# Reading a nanobody interface with YdaS, side chain by side chain

Our target is YdaS, a Cro-superfamily DNA-binding transcriptional regulator from an unclassified Sphingomonas: MDPTSSKAAGELARAVELLGGQAAVARLVGVAQPSVWKWLRRGKHLPGEHVLKLEKALQEIGSPINRHDLRPDLYPREDHAVSHDTATMEPAR

Our starting binder is a nanobody of 125 residues: QVQLVESGGGSVQAGGSLRLSCAASGNVSSLHLMGWFRQGPGKEREGVASIITKKGSTYYTDSVKGRFTISQDNAKNTIYLQMNSLKPEDTAMYFCAGFRFRDDPSGTLRIIKYWGRGTQVTVSS

The two are predicted to dock like this:
């Protein structure tokens, strides 16, 4: 799964909005705000090291957006493997 | 600082409708997000729907999309959950929640949560 996929980018934008905006997310994950702004731009993605922290915060506010939405290439759904790829990515959770 | 009071729960037959209300009082302007959670028999509490109060943007869990609608009346500091096409699996205690985001002195973001006491929804087959 391409980490720059349009669906994952849209989910990240929704997650950032729900969590109070780019500055709030930056404070949540311990980065400068321009880093969050860059994640939302062309060809970028949420770094894998921040996925679980965003997921936890989203769970606290009742959002269904999870690690499989934010980085499907790192956290593929068990029932949703791409049929043309015989290799399975099984990253640590 | 923020009080949330739910109303509108009750018993209905499958296919019926209910409208929940959650009136917020106190320092309501501090809330970024309000929403509904539910906890069914033997299940964990789950988020149902939420609204970003200043933008009006709405979010739903998949199991209720197309059936439930969250809305707000900002003049009354109230959010609503219109529940249509109710199913027995929607049976749960429904809780109103509000969320305030604050800076921690360590420079991190803290999520402060406010909960209502809940209102029961029972859907019979």
């Amino acid at each position: 799964m391409d980490p720059t996929s349009s669906k994952a980018a849209g989910e990240l934008a929704r997650a950032v909005e729900l969590l109070g905006g780019q500055a709030a997310v930056a404070r949540l994950v311990g980065v400068a705000q321009p880093s969050v702004w860059k994640w939302l731009r062309r060809g970028k993605h949420l770094p894998g090291e921040h996925v679980l922290k965003l997921e936890k915060a989203l769970q606290e506010i009742g959002s269904p957006i999870n690690r499989h939405d934010l980085r499907p290439d790192l956290y593929p759904r068990e029932d949703h493997a791409v049929s043309h790829d015989t290799a399975t990515m099984e990253p640590a959770r | 600082q923020v009080q949330l009071v739910e109303s509108g729960g009750g018993s209905v037959q499958a296919g019926g409708s209910l409208r929940l209300s959650c009136a917020a009082s106190g320092n309501v302007s501090s809330l970024h997000l309000m929403g509904w959670f539910r906890q069914g028999p033997g299940k964990e509490r789950e988020g149902v729907a939420s609204i970003i109060t200043k933008k009006g943007s709405t979010y739903y869990t998949d199991s209720v999309k197309g059936r439930f609608t969250i809305s707000q009346d900002n003049a009354k500091n109230t959010i609503y959950l219109q529940m249509n096409s109710l199913k027995p699996e929607d049976t749960a205690m429904y809780f109103c929640a509000g969320f305030r985001f604050r800076d921690d002195p360590s420079g991190t973001l803290r999520i402060i949560k406010y909960w209502g006491r809940g209102t029961q929804v029972t859907v019979s087959s």

Both chains are numbered sequentially, with no antibody numbering scheme. Every structure and outcome here comes from prediction, so take the effects on binding as plausible guesses that nobody has measured.

Let's look at the site. The target's helices present the nonpolar L18, L19, A24, L28, A57 and I61, along with the charged E17, R27 and E60. Its loops add G20 and the stretch from G62 to I65. The nanobody meets this surface with H32 and L33 in CDR1, F37 in the framework, I52, K55, S57 and Y59 in CDR2, and F99, F101, D103, L109 and I111 in CDR3.

Each design makes one or two substitutions in the template, meaning the best binder so far, and is compared with it. Substitutions are always in the nanobody.

## 1. S57T+I111S

We begin in two loops at once. S57 in CDR2 hydrogen-bonds to the target's E17, and I111 in CDR3 rests against the target's A57 and I61.

The modelled interaction gets much weaker. T57 only grazes E17, and S111 only grazes E60 and I61, although the binder's K113 now reaches E60. A small polar serine is probably poor cover for a nonpolar patch, but a hydrogen bond disappears too, and we cannot divide the blame. We keep the starting sequence.

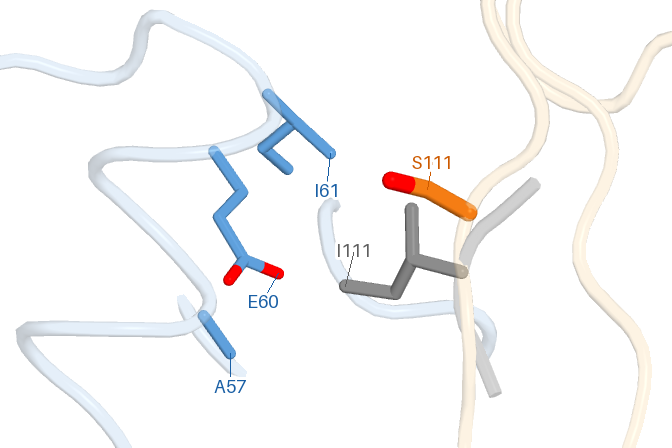
I111S beside the target's A57, E60 and I61, with the old side chain in gray, the new one in orange and target residues in blue. Each close-up shows one of several predicted models, with close polar atoms joined by dashes; the text goes by what most predictions agree on, which may be fewer bonds.

## 2. Y59W

Y59, in CDR2, lies against the target's R14 and L18 and forms a hydrogen bond with E17.

With tryptophan here, the modelled interface deteriorates. W59 still touches R14 and L18 and adds P64, but the bond to E17 is gone. The larger ring may fit this spot less well, with no new polar partner to compensate. The template stays.

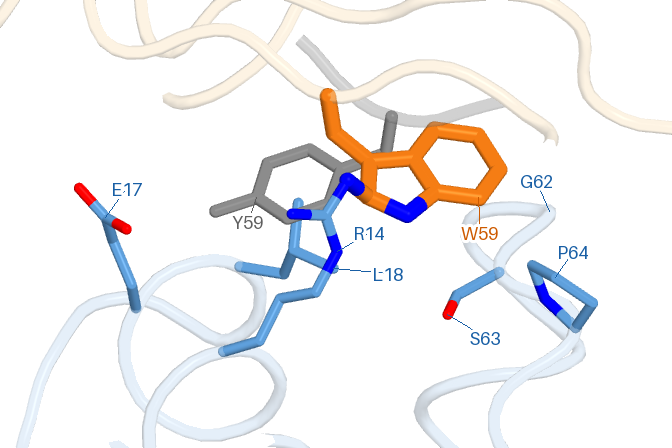
Y59W with the target's R14, E17, L18 and G62 to P64.

## 3. L33V+I52R

In CDR1, L33 contacts the target's L18 and I61. In CDR2, I52 leans on the target's E17.

The result is a far weaker modelled interaction. Locally, things look attractive: V33 keeps both partners, while R52 forms a salt bridge with E17, bonds to its backbone and touches L18. The binder's K113 also pairs with E60. But the binder's H32 loses its backbone hydrogen bonds to E17 and L18 and its contact with G20. Perhaps the long arginine displaces CDR1, or the shorter valine lets it shift. New salt bridges are no guarantee of a better design, and we drop both substitutions.

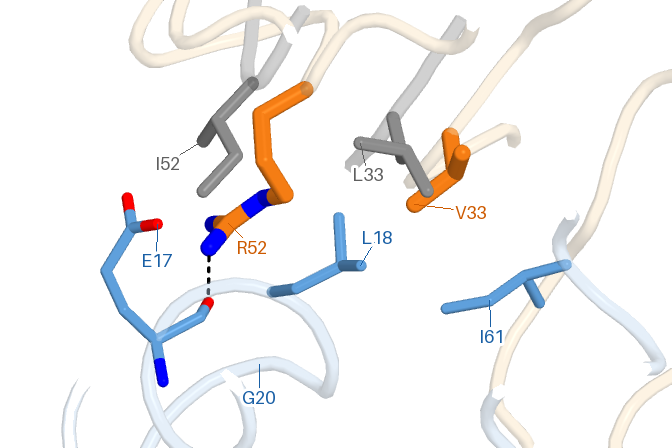
I52R and L33V near the target's E17, L18, G20 and I61.

## 4. S57N+F101W

We return to S57, with its hydrogen bond to the target's E17, and also change F101 in CDR3, whose ring covers the target's L19, G20 and I61.

The modelled interface holds about level. N57 preserves the bond to E17. W101 keeps the ring's contacts and adds a hydrogen bond to the backbone of L19, while the binder's D103 loses some contact with R27. Gains and losses may cancel, and neither substitution is carried forward from this design.

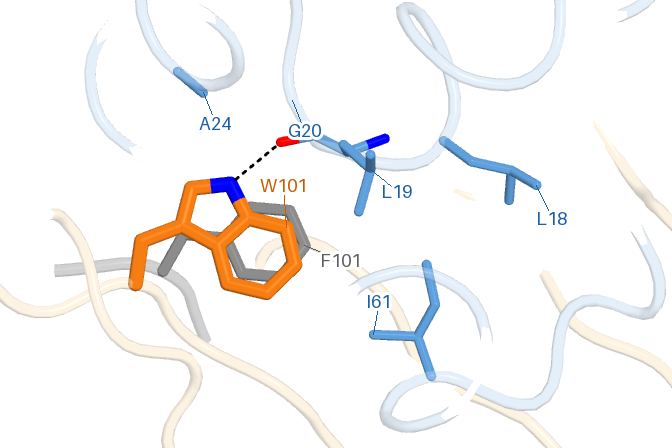
F101W among the target's L18, L19, G20, A24 and I61.

## 5. K113L

K113 sits in CDR3 at the rim of the interface, where it just brushes the target's E60.

Leucine makes the modelled interaction weaker. It brushes E60 too, so the contacts don't explain the result. One possibility is that a positive charge near this glutamate helps even without a steady salt bridge. We keep the lysine.

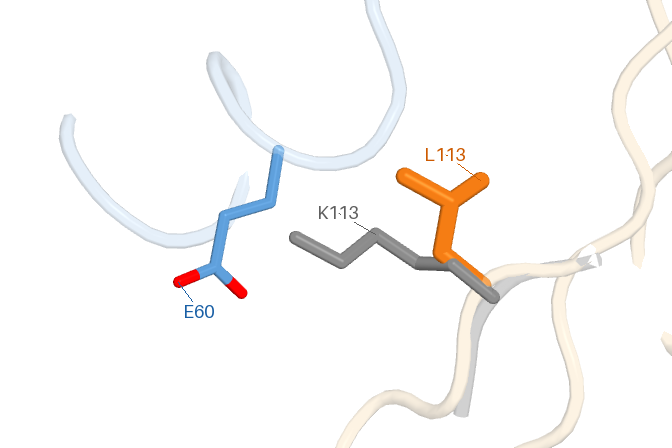
K113L next to the target's E60.

## 6. T108P

T108, also in CDR3, has only a glancing contact with the target's R27.

We see essentially no change in the modelled interaction. P108 makes no consistent contact with the target, and the binder's I111 picks up E60. Proline restricts the backbone, yet the loop seems to accommodate it, presumably because this position contributes little. The template is unchanged.

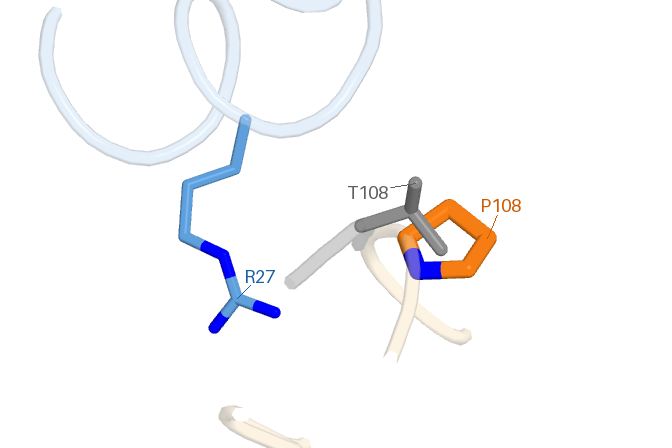
T108P and the target's R27.

## 7. F99R

Now consider F99 in CDR3, whose ring presses against the target's E60 and I61.

Here the modelled interface deteriorates sharply. The binder can no longer be placed with confidence, so we have no reliable new contacts to read. Arginine could in principle pair with E60, but it likely puts a charge where I61 needs a nonpolar neighbor. Phenylalanine stays.

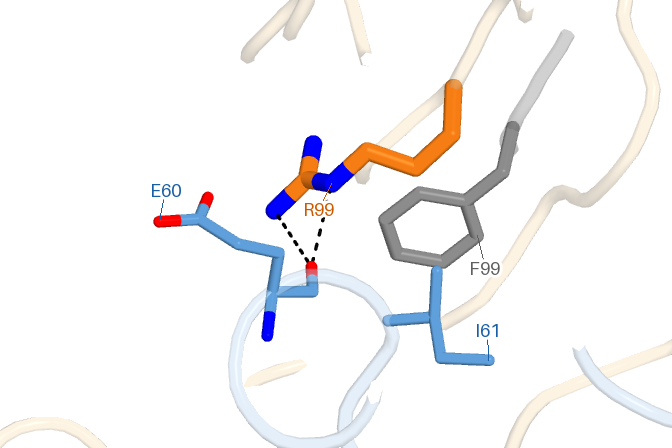
F99R alongside the target's E60 and I61.

## 8. Y59E

Back to Y59 in CDR2, which touches the target's R14 and L18 and hydrogen-bonds to E17.

This time the modelled interaction gets stronger. E59 gives up R14 and E17, keeps L18, and reaches the target's loop, touching S63 and P64 and hydrogen-bonding to S63. The binder's I111 also gains E60. Both tryptophan and glutamate lose the bond to E17, but only glutamate finds a replacement, which may explain their different outcomes. Y59E enters the template.

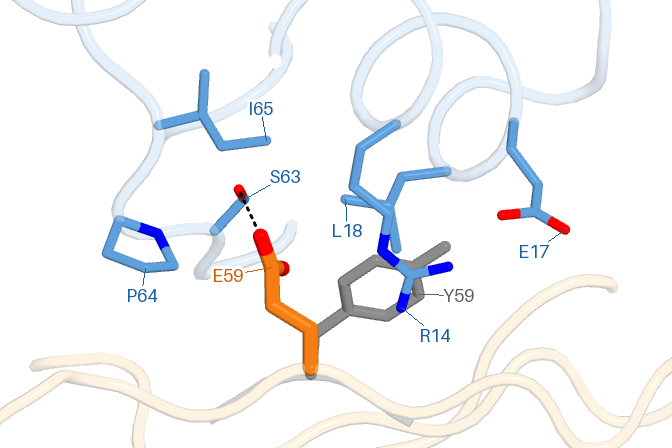
Y59E with the target's R14, E17, L18 and S63 to I65.

## 9. L109I

In this template, L109 of CDR3 nestles against the target's A24 and L28.

Moving the branch of the side chain leaves the modelled interaction about as strong as before. I109 retains both partners and adds R27, while the binder's E59 loses L18. This patch appears to accept either shape of a medium-sized hydrophobic residue. We stay with leucine.

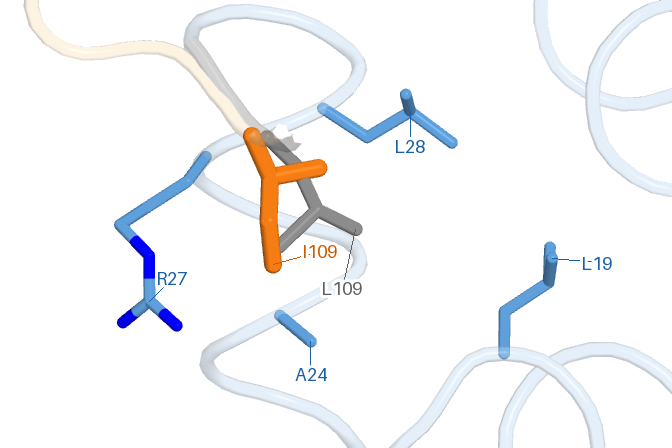
L109I facing the target's L19, A24, R27 and L28.

## 10. F101Y

This substitution adds a hydroxyl to F101, the CDR3 ring lying over the target's L19, G20 and I61.

The modelled interface improves. Y101 contacts L18, L19 and G20 and hydrogen-bonds to the backbone of L18. Meanwhile the binder's H32 loses its own bond to that backbone, and E59 loses its L18 contact. Tyrosine probably helps by combining nonpolar cover with a well-placed donor. Tryptophan also offered a donor, but to L19 and alongside another substitution, with no net gain, so geometry may matter. F101Y joins Y59E in the template.

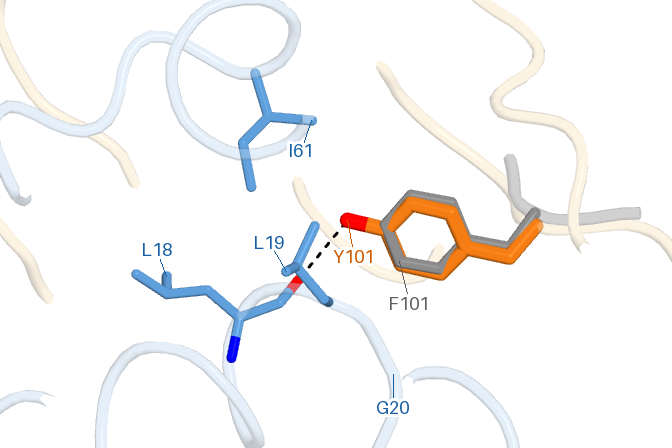
F101Y against the target's L18, L19, G20 and I61.

## 11. L33I+I52V

At this point L33 in CDR1 touches the target's I61, and I52 in CDR2 touches E17 and L18.

Conservative as these substitutions are, the modelled interaction weakens. I33 contacts L18 in place of I61, and the shorter V52 hardly reaches L18. The fit around these nonpolar residues has probably loosened, though either change could be responsible. We retain L33 and I52.

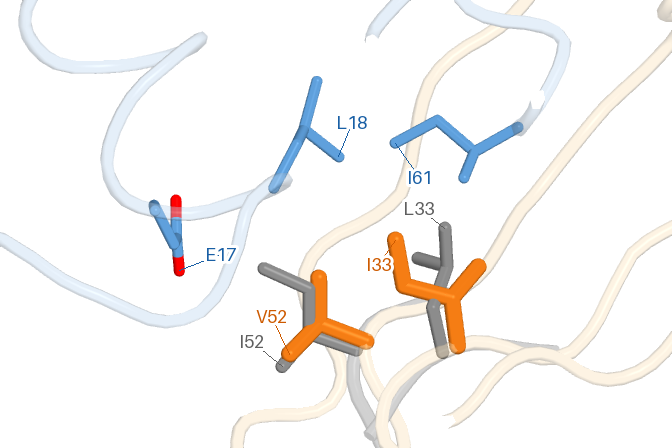
L33I and I52V around the target's E17, L18 and I61.

## 12. H32N

H32 in CDR1 still hydrogen-bonds to the backbone of the target's E17 and lies against G20.

Little happens to the strength of the modelled interaction. Yet N32 has no lasting contact with the target, and the binder's I111 loses E60. The histidine's contacts seem dispensable in this template, perhaps because the binder's Y101 now holds the same stretch of backbone. With nothing gained, H32 stays.

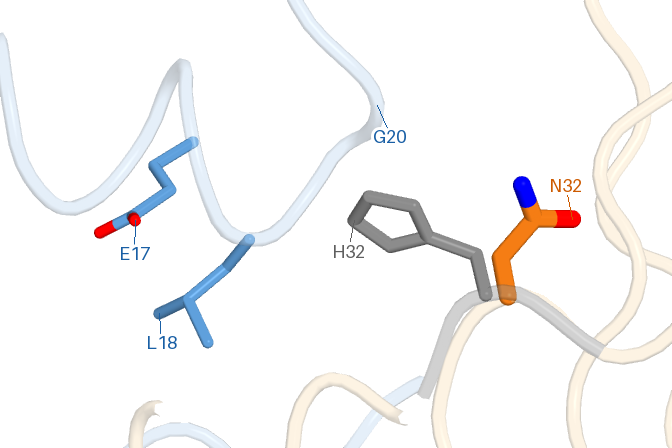
H32N near the target's E17, L18 and G20.

## 13. T108K

We revisit T108 in CDR3, which skims the target's R27.

The modelled interface neither improves nor deteriorates appreciably. K108 also skims R27. You might expect the two positive charges to repel, but a flexible lysine at the rim can probably turn toward solvent. Together with the proline result, this suggests a permissive position. We leave the threonine in place.

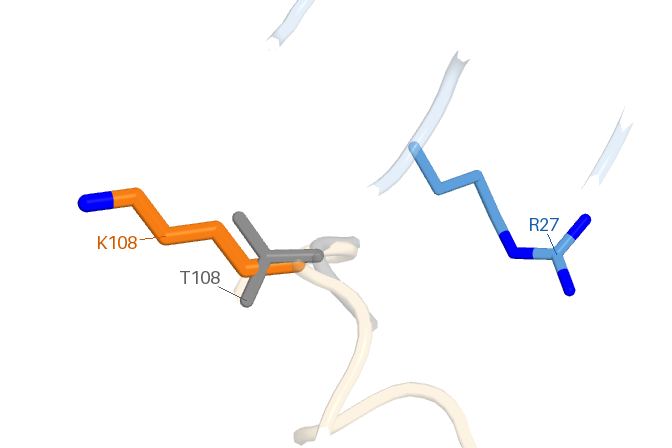
T108K beside the target's R27.

## 14. I111G

I111 in CDR3 now spans the target's A57, E60 and I61, and glycine removes its side chain entirely.

The modelled interaction becomes far weaker, and the prediction no longer settles on a trustworthy arrangement of the two proteins. Glycine likely uncovers the nonpolar patch and may also make the loop floppier. This single substitution supports our suspicion about serine in the first design: the position seems to need hydrophobic bulk. Isoleucine remains.

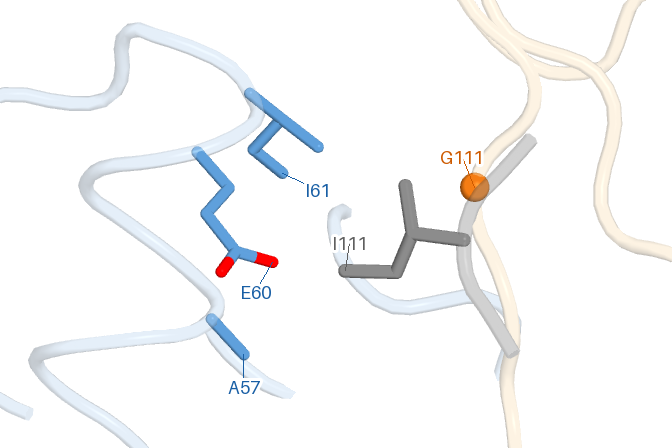
I111G opposite the target's A57, E60 and I61.

## 15. K113D

In the current template, K113 of CDR3 lies against the target's E60 and forms a salt bridge with it.

Reverse the charge, and the modelled interface deteriorates. D113 makes no stable contact with the target. Aspartate is short and would tend to repel E60. Since neutral leucine also did worse, the positive charge is probably what helps, and we keep it.

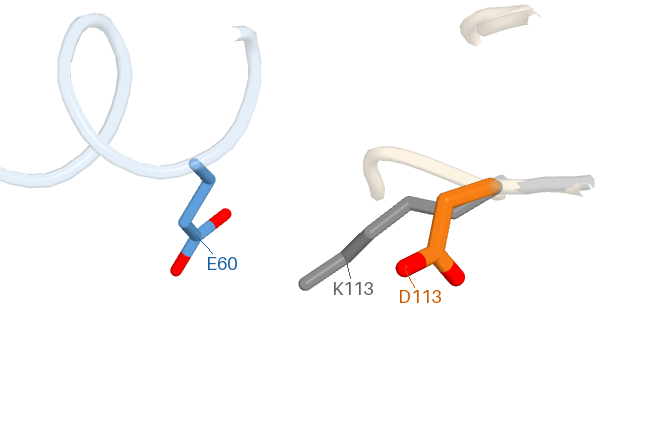
K113D and the target's E60.

## 16. S57N+D103I

S57 in CDR2 hydrogen-bonds to the target's E17. D103 in CDR3 rests against the target's R27 and forms a salt bridge with it.

The pair gives a stronger modelled interaction. I103 still lies against R27, without the salt bridge, and N57 has no persistent target contact. The binder's K55 also loses some contact with E17, and its T58 loses a backbone hydrogen bond to R14. These losses don't explain the gain. Isoleucine may suit the nonpolar stem of the arginine, and an exposed salt bridge is often worth little, but neither substitution is tested alone. Both go into the template.

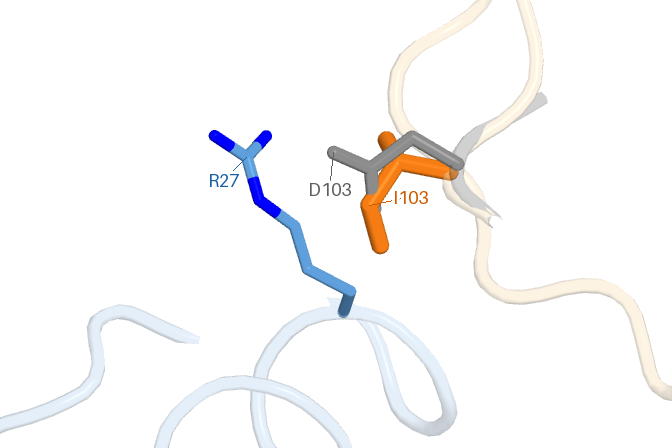
D103I next to the target's R27.

## What the target asks of a binder

Design 16 is our best overall, carrying S57N+Y59E+F101Y+D103I. Its modelled interaction is much stronger than that of the starting nanobody, and its interface is predicted with confidence.

Here is its sequence: QVQLVESGGGSVQAGGSLRLSCAASGNVSSLHLMGWFRQGPGKEREGVASIITKKGNTEYTDSVKGRFTISQDNAKNTIYLQMNSLKPEDTAMYFCAGFRYRIDPSGTLRIIKYWGRGTQVTVSS

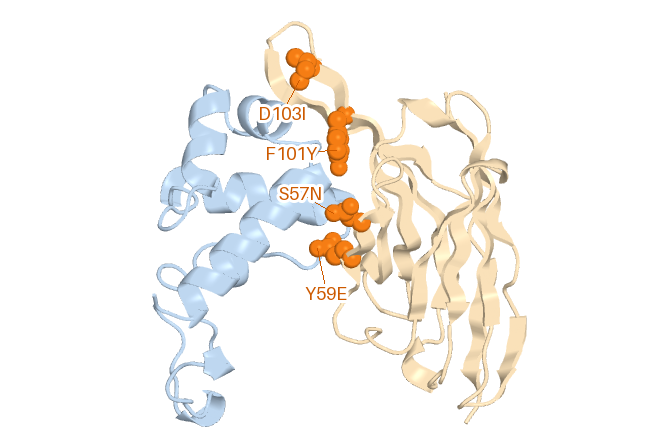
The whole final complex, with the target in pale blue, the binder in pale orange and the side chains that differ from the start as orange spheres.

The predictions favor a hydrophobic center around the target's I61 and L18, with the binder's F99 and I111 as the clearest requirements. L33 and I52 are best kept, though they are only ever changed in pairs, and F37 contributes contacts that go untested. Either leucine or isoleucine at binder position 109 covers the target's A24 and L28.

Around that center, the predictions favor specific polar partners: the binder's Y101 for the backbone of L18, E59 for S63, and a positive K113 near E60. The binder's K55 keeps its salt bridge to E17, though it too is never varied. The target's R27 accepts a nonpolar neighbor at position 103, at least together with N57, and binder positions 32 and 108 look tolerant.

As for what to avoid, the predictions disfavor arginine at 99, stripping the bulk from 111, tryptophan at 59 and removing the positive charge at 113. Above all, they warn against trading the nonpolar fit at the center for the promise of a salt bridge.